User: The target is a ricin B lectin domain-containing protein from Actinomycetes, and the binder is an antibody Fv. How does the starting design sit on it?

Target: MPAPQASKGASTITGSGGKCLAAGPVTLYGGTALQLYDCDGSASQNWSVASDGSLRSRGECMDVRDAGTVNGSQVQLFSCNTTPAQHWTYTSRRELVNPQSGRCLDADRLEIWDCTGGTDQKWTLPSP

Starting design: VH: EVQLVESGGGLVQPGGSLRLSCAASGFSISDGSMSWVRQAPGKGLEWVATISGGGGATYYLDSVKGRFTISRDSSKNTLYLQMNSLRAEDTAVYYCAPSGQSGFPYWGQGTLVTVSS VL: DIQMTQSPSSLSASVGDRVTITCKASQNIANLLAWYQQKPGKAPKTLIYLASKLATGVPSRFSGSGSGTDFTLTISSLQPEDFATYFCLQSLNFPSTFGQGTKVEIK

Predicted complex (target, then binder):
Amino acid sequence: MPAPQASKGASTITGSGGKCLAAGPVTLYGGTALQLYDCDGSASQNWSVASDGSLRSRGECMDVRDAGTVNGSQVQLFSCNTTPAQHWTYTSRRELVNPQSGRCLDADRLEIWDCTGGTDQKWTLPSP
Amino acid sequence: EVQLVESGGGLVQPGGSLRLSCAASGFSISDGSMSWVRQAPGKGLEWVATISGGGGATYYLDSVKGRFTISRDSSKNTLYLQMNSLRAEDTAVYYCAPSGQSGFPYWGQGTLVTVSS
Amino acid sequence: DIQMTQSPSSLSASVGDRVTITCKASQNIANLLAWYQQKPGKAPKTLIYLASKLATGVPSRFSGSGSGTDFTLTISSLQPEDFATYFCLQSLNFPSTFGQGTKVEIK
């Protein structure tokens, strides 16, 4: 008798080109780089949406590096610290906005940027 | 192996200018933030300026705003600090370092700037 | 700006002593606190980052603890090479700010 397969909804954040946001290598700064990569089901592509406005993978938080607020500020995975650099709002336009900066997560270089409405700034979050 | 080599220090009169350089190897300076930190002789450490990775955002200690400019040349993997209108209180050893919320993981050996009449 | 207050400013100790240095932040900095060691004529060296994580190559006699506003660096058994000045740093907000330093001297 086969055991039930765990076939839960996606735990992924998908963006431009249908690719999955993935935790990449640990950087020399102690955070983890983010990459947009073909969806492969790996744990590096597991995300959850927390009620405090954070986006989490492997017990860490999506973070605007150095609490940056300007275009081109890098986005990383970093130790959760409850600061505004780790707060994200998902809009009806499918944008991930960092309210501190008023800027959108952009797939091109995994950075925040002025919200353009472009496809590089549209995201699909994991089901609840 | 991460290496950082500062240069361009020297003796200069008040009101003068110097440009410091920091040649980096073992990592790309455009992948993250880079900072200058200084230490006056016999004194503590003081952050001076940061340039962010990717976007070129810059941040400065209040006492150097308008006088100092941090910049980088990614093709040479080199960080710069242009120091104008130098004052005696700018006398210090100047270090460059990659920087972030985890602090300064690596430091160069520093270059001495002496501002004296 | 976030003020970082180190205690003590200096101390004298013998080889083998347990040494404790504290750093207090003027506001909550979560765990965004690092500790540096500096010997005369040398650049600072990272000991601890994110309040408690040991940097690569740093001996296990060094440890860090604390979160929020109160942080401690401990050297469990002081060695001759540990006579140096120690600084804490907050990296939550610009300007990044250091404590004034703690000089550890041989008794």

Model: Structures and binding outcomes here are all computed, with nothing measured. Numbering is sequential along the heavy chain (HC) and light chain (LC).

The site is mostly loops. HC Phe27, Pro98, Pro105 and Tyr106 gather around target Leu28. HC Ser33 hydrogen-bonds to target Asp66, while HC Gln101 reaches target Asp63, Arg65, Asp66, Gln76 and Phe78. LC Leu32 and Leu50 also rest against that phenylalanine.

User: The first candidate combines HC Phe27→Met, Ser33→Lys and Gly100→Val with LC Asn31→Thr. Besides the contacts you describe, Gly100 grazes target Asp66 and Asn31 grazes target Ser79. What happens?

Model: A large predicted loss, with no reliable pose. Losing the serine's hydrogen bond or crowding the glycine's place could contribute, but the replacements cannot be judged separately.

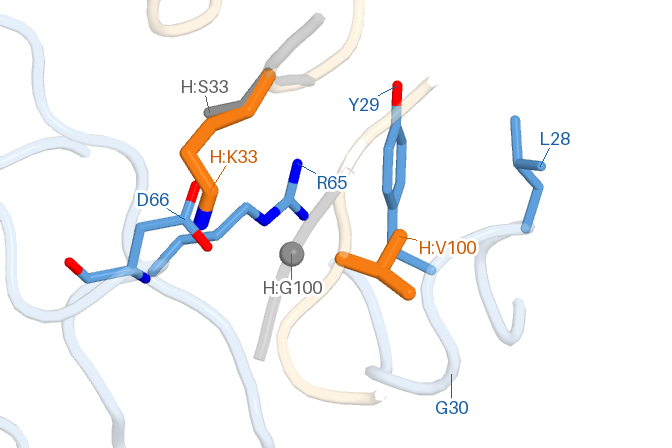
HC Ser33→Lys and Gly100→Val, laid onto the earlier pose near target Tyr29, Arg65 and Asp66, with old side chains gray, new ones orange and target residues blue. The close-ups each come from a single predicted structure, whose polar contacts are dashed; the text counts only contacts that most of the models share.

User: What about HC Ser99→Thr? This CDR-H3 serine lightly touches target Tyr29 and Asp66.

Model: It is predicted to impair binding, and the pose becomes uncertain. Threonine keeps the hydroxyl but branches next to the backbone, which this loop may accommodate poorly.

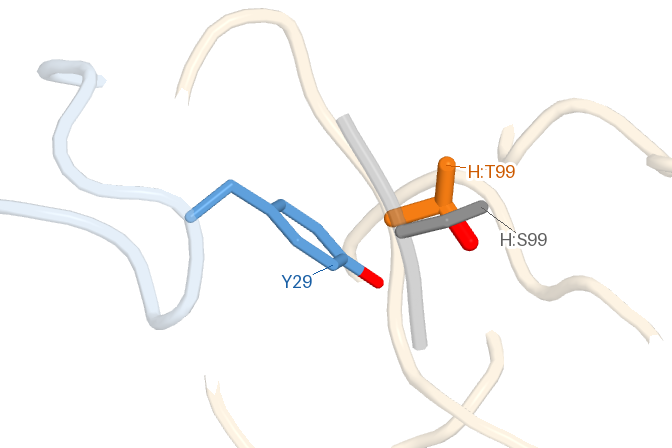
HC Ser99→Thr beside target Tyr29.

User: And HC Ser33→Tyr and Gly53→Ser with LC Ala30→Pro and Leu92→Tyr? Ser33 bonds to target Asp66; the others skim target Gly72 and Gln74, Asn81, and Thr83, respectively.

Model: The predicted loss is large, and no dependable pose emerges. The added bulk may be too much, though no single replacement can be blamed.

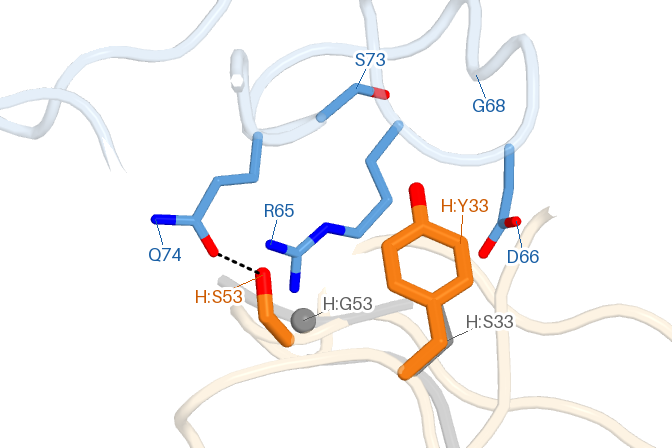
HC Ser33→Tyr and Gly53→Ser near target Arg65, Asp66 and Gln74.

User: HC Gly32, in CDR-H1, brushes target Tyr29 and Arg65. How does Gly32→Leu fare?

Model: It gives a predicted loss and an unsettled pose. There may be little room for a side chain here.

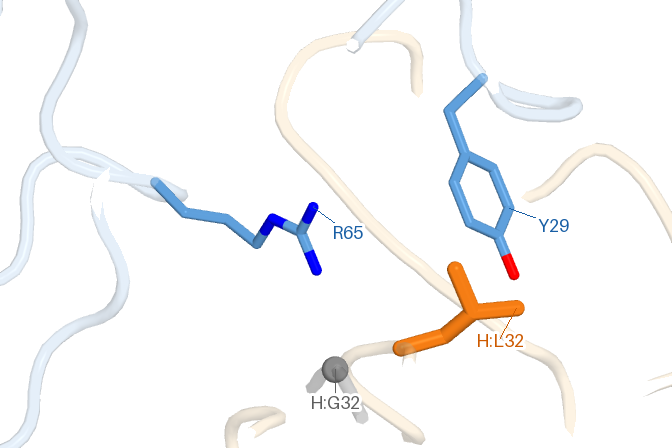
HC Gly32→Leu with target Tyr29 and Arg65.

User: HC Gly55, in CDR-H2, just reaches target Asn71 and Gly72. What does Gly55→Pro do?

Model: Predicted binding weakens, with no trustworthy pose. Proline restricts the backbone and lacks an amide hydrogen, either of which could disturb this loop.

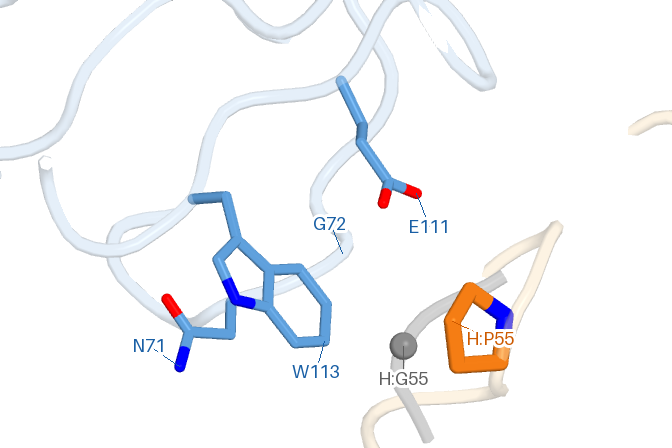
HC Gly55→Pro near target Asn71 and Gly72.

User: Consider HC Ser99→Thr, Gln101→Glu and Tyr106→Leu with LC Leu50→Gln. These change the light touch on target Tyr29, the glutamine's network, and packing on target Leu28 and Phe78.

Model: Together they bring a large predicted loss and no clear pose. Thr99 is already unfavorable alone, and Glu101 might be repelled by target Asp63 and Asp66. The starting design remains the best so far.

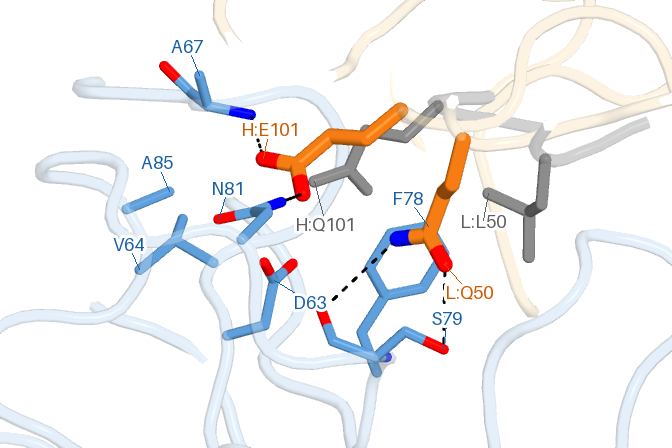
HC Gln101→Glu and LC Leu50→Gln near target Asp63, Phe78 and Ser79.

User: What if HC Ser99, at the edge of target Tyr29 and Asp66, changes by Ser99→Lys?

Model: Predicted binding is essentially unchanged, so the serine stays. Lysine forms a salt bridge with target Asp66, and LC Leu92 and Phe94 gain packing. However, HC Gln101 loses its hydrogen bond to target Asp63, and HC Ser102 its bond to the target Tyr29 backbone. These changes may cancel out.

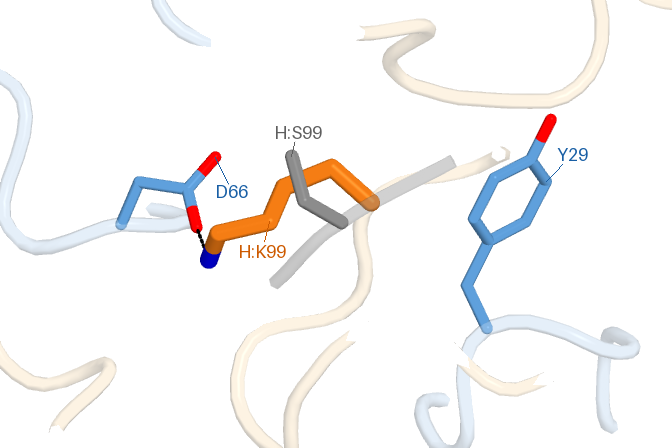
HC Ser99→Lys with target Tyr29 and Asp66.

User: HC Ala57, in CDR-H2, makes faint contact with target Val70. How about Ala57→Pro?

Model: This is a predicted gain, making it the best design so far. Proline packs against target Val70 and LC Phe94 against target Asp66, although HC Ser102's bond to target Tyr29 and HC Pro105's packing on target Leu28 lapse. The nonpolar ring probably suits the valine and may steady the loop.

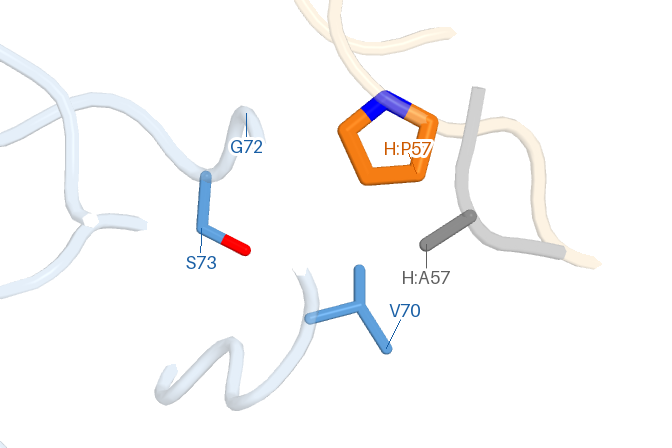
HC Ala57→Pro near target Val70, Gly72 and Ser73.

User: With Pro57 carried forward, HC Ser99 only grazes target Tyr29. What does Ser99→His give?

Model: A predicted loss. Histidine merely skims target Tyr29 and Asp66. HC Gln101 gains a backbone hydrogen bond to Asp66 but stops packing on target Arg65, and LC Phe94 leaves Asp66. A rigid ring may fit less easily than flexible lysine.

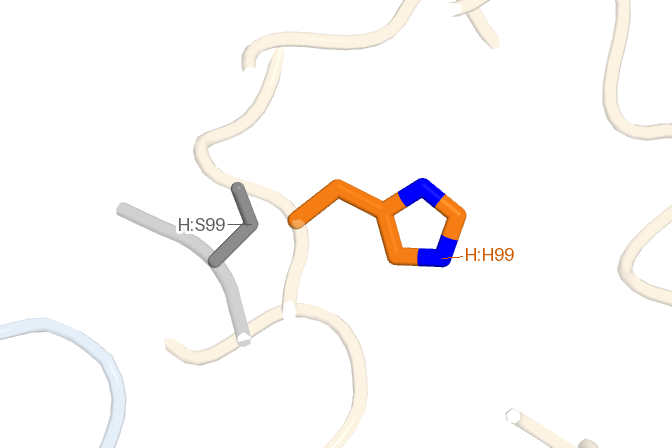
Close-up of HC Ser99→His.

User: Take HC Pro98→Val, Gly100→Ala, Gln101→His and Pro105→Ile together. Pro98 rests on target Tyr29, Gly100 brushes Tyr29 and Asp66, Gln101 holds its network, and Pro105 grazes target Leu28.

Model: They are predicted to impair binding severely, leaving no credible pose. Exchanging two prolines and a glycine could reshape CDR-H3, but individual effects are unresolved.

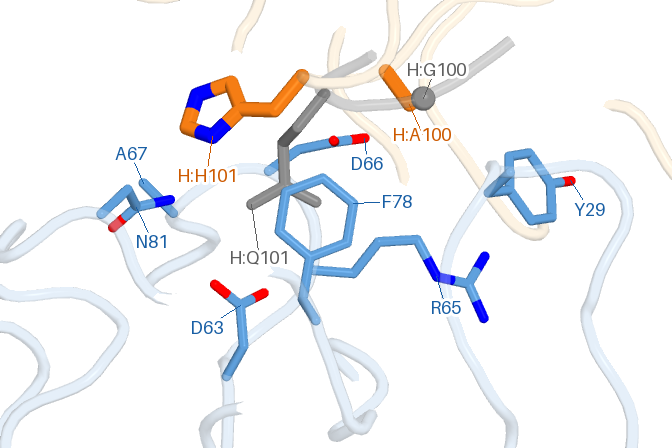
HC Gln101→His and Gly100→Ala near target Asp63, Asp66 and Phe78.

User: HC Asp31 now only brushes target Arg65. What about Asp31→Glu?

Model: The prediction stays about level, and the replacement is not kept. Glu31 hydrogen-bonds to target Arg65 through its backbone, and HC Ser102 regains its bond to target Tyr29. A backbone contact needs no particular side chain, which may explain why the longer acid adds little.

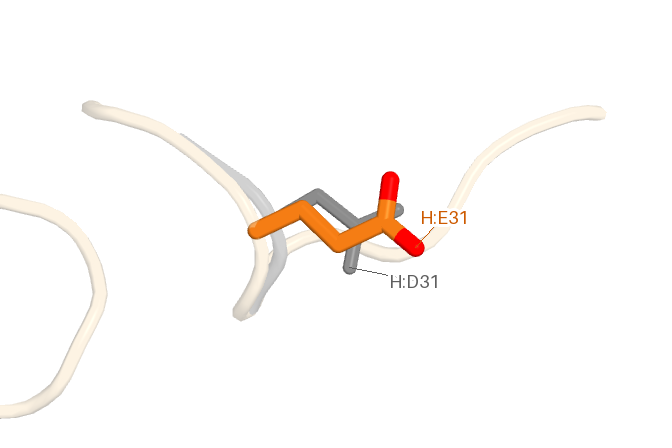
Close-up of HC Asp31→Glu.

User: And HC Asp31→Phe, Ser99→Gln and Pro105→Phe with LC Phe94→His? The HC residues lightly touch target Arg65, Tyr29 and Leu28, respectively, and Phe94 packs on target Asp66.

Model: A large loss is predicted. With no reliable pose, the contacts cannot show which replacement matters.

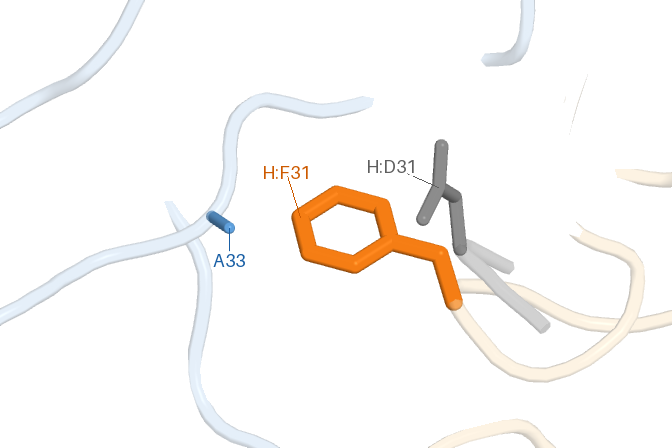
HC Asp31→Phe, laid onto the earlier pose near target Ala33.

User: HC Gln101 hydrogen-bonds to target Asp63, Gln76 and the Asp66 backbone, and packs on Arg65, Asp66 and Phe78. What comes of Gln101→Arg?

Model: A large predicted gain, and this becomes the best design so far. The pose shifts. Arg101 packs on target Asp66 and Phe78, hydrogen-bonds to target Thr83, and bonds through its backbone to Asp66. HC Gly32 and Ser102 bond to target Tyr29 and HC Pro105 returns to target Leu28, while LC Leu32 and Phe94 lose packing. A long, positive side chain plausibly suits this acidic area, though no salt bridge appears and the shift itself may contribute.

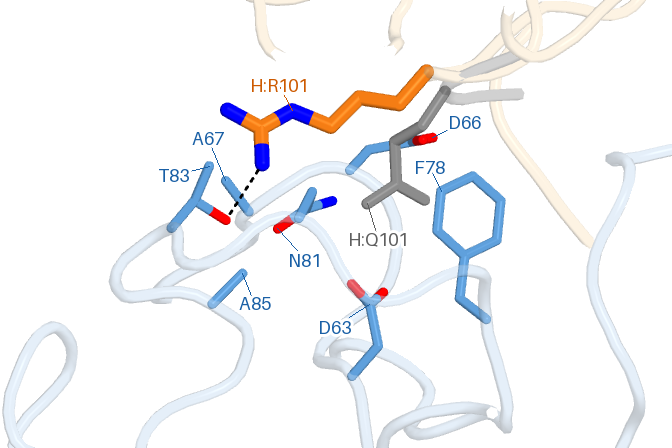
HC Gln101→Arg with target Asp63, Asp66, Phe78 and Thr83.

User: On that design, what about HC Phe27→Leu, Ser99→Gly and Tyr106→Thr with LC Tyr49→Phe? Phe27 packs on target Leu28. The others graze target Tyr29 and Asp66, Leu28, and Gly30, respectively.

Model: The set is predicted to improve binding, and all four carry forward. Leu27 still packs on target Leu28, Gly99 brushes target Tyr29, and Thr106 and Phe49 make no steady contact. HC Ser28 and Asp31 gain backbone hydrogen bonds to target Tyr29 and Gln74, and HC Ser52 bonds to target Asp66. HC Gly32 loses its bond, and HC Pro98 and Arg101 stop packing on target Leu28 and Phe78, respectively. Smaller side chains may let the loops settle closer, but the credit belongs to the group.

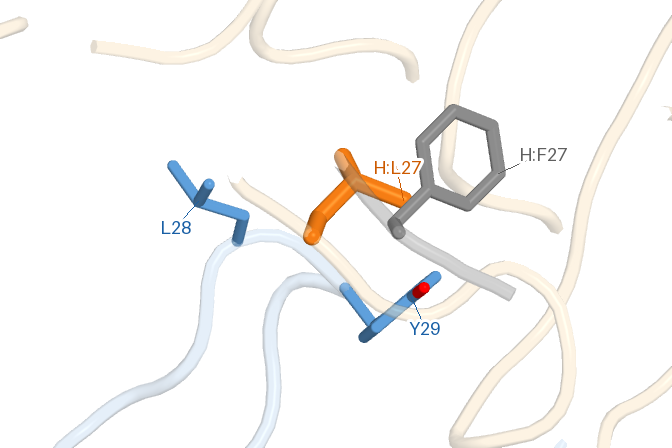
HC Phe27→Leu beside target Leu28 and Tyr29.

User: HC Gly32 now skims target Tyr29, Arg65 and Gln74. How does Gly32→Phe do?

Model: The result is a predicted loss. Phenylalanine only grazes target Arg65. HC Pro105 gains packing on target Tyr29, but the backbone bonds from HC Ser28 and Asp31 to target Tyr29 and Gln74 disappear. As with leucine, bulk probably holds CDR-H1 away.

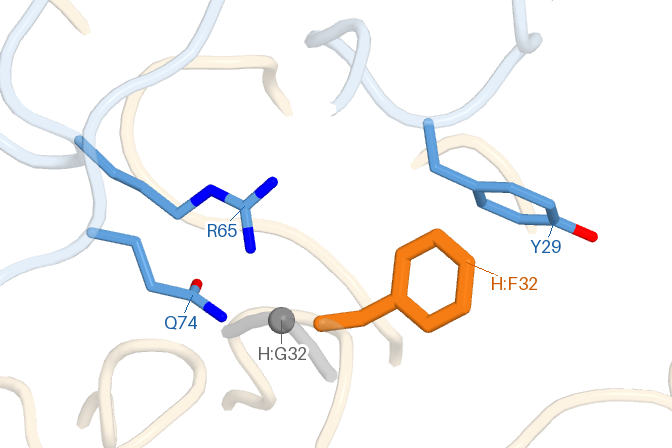
HC Gly32→Phe with target Tyr29, Arg65 and Gln74.

User: And HC Gly99→Tyr, where the glycine just touches target Tyr29?

Model: It is predicted to impair binding sharply. Tyrosine only brushes target Tyr29 and Asp66. HC Pro98 and Arg101 recover their packing, but the recently gained hydrogen bonds from HC Ser28, Asp31 and Ser52 vanish. The ring likely disturbs the close fit while offering little itself.

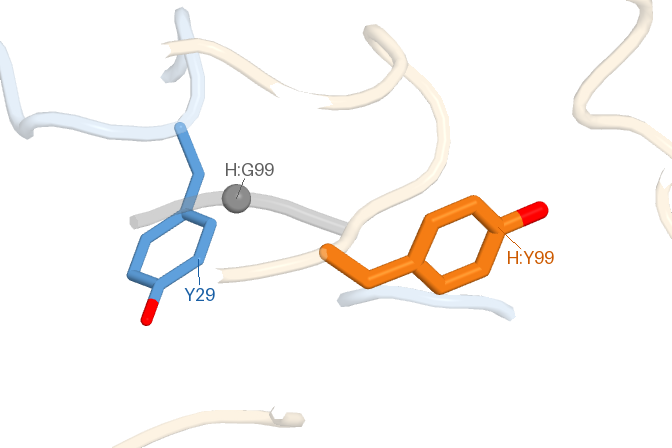
HC Gly99→Tyr beside target Tyr29.

User: Which design is best overall?

Model: The one carrying HC Phe27→Leu, Ala57→Pro, Ser99→Gly, Gln101→Arg and Tyr106→Thr with LC Tyr49→Phe. It shows a large predicted gain over the start, with a confidently modelled interface.

Final design: VH: EVQLVESGGGLVQPGGSLRLSCAASGLSISDGSMSWVRQAPGKGLEWVATISGGGGPTYYLDSVKGRFTISRDSSKNTLYLQMNSLRAEDTAVYYCAPGGRSGFPTWGQGTLVTVSS VL: DIQMTQSPSSLSASVGDRVTITCKASQNIANLLAWYQQKPGKAPKTLIFLASKLATGVPSRFSGSGSGTDFTLTISSLQPEDFATYFCLQSLNFPSTFGQGTKVEIK

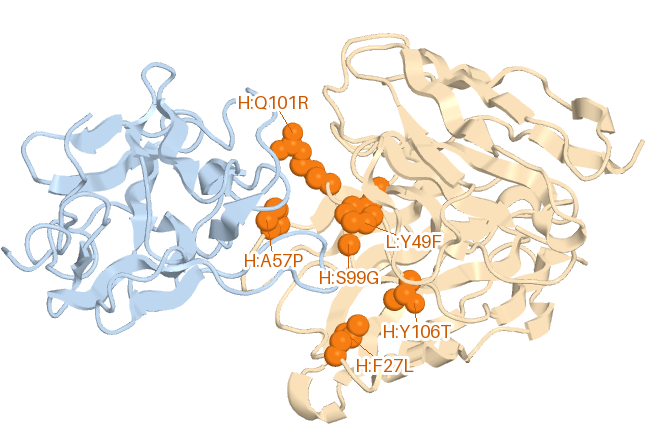
The final complex, with the target pale blue, the binder pale orange and side chains that differ from the start as orange spheres.

User: What does this target want from a binder?

Model: The predictions favor surrounding target Asp66 with hydrogen-bond partners, here HC Ser33, Ser52, Tyr59 and the Arg101 backbone. Arginine at HC 101 and proline at HC 57, against target Val70, have the clearest support, since each gives a predicted gain alone.

Nonpolar side chains cover the other patches: HC Val2, Leu27 and Pro105 on target Leu28, HC Pro98 on target Tyr29, and LC Leu32 on target Phe78. Close backbone contacts, from CDR-H1 to target Tyr29, Arg65 and Gln74 and from HC Gly55 to target Gly72, appear to depend on keeping glycine at HC 32 and 55.

At HC 99, the predictions favor glycine or serine and tolerate lysine. They argue against threonine or aromatic rings there, bulk at HC 32, and proline at HC 55.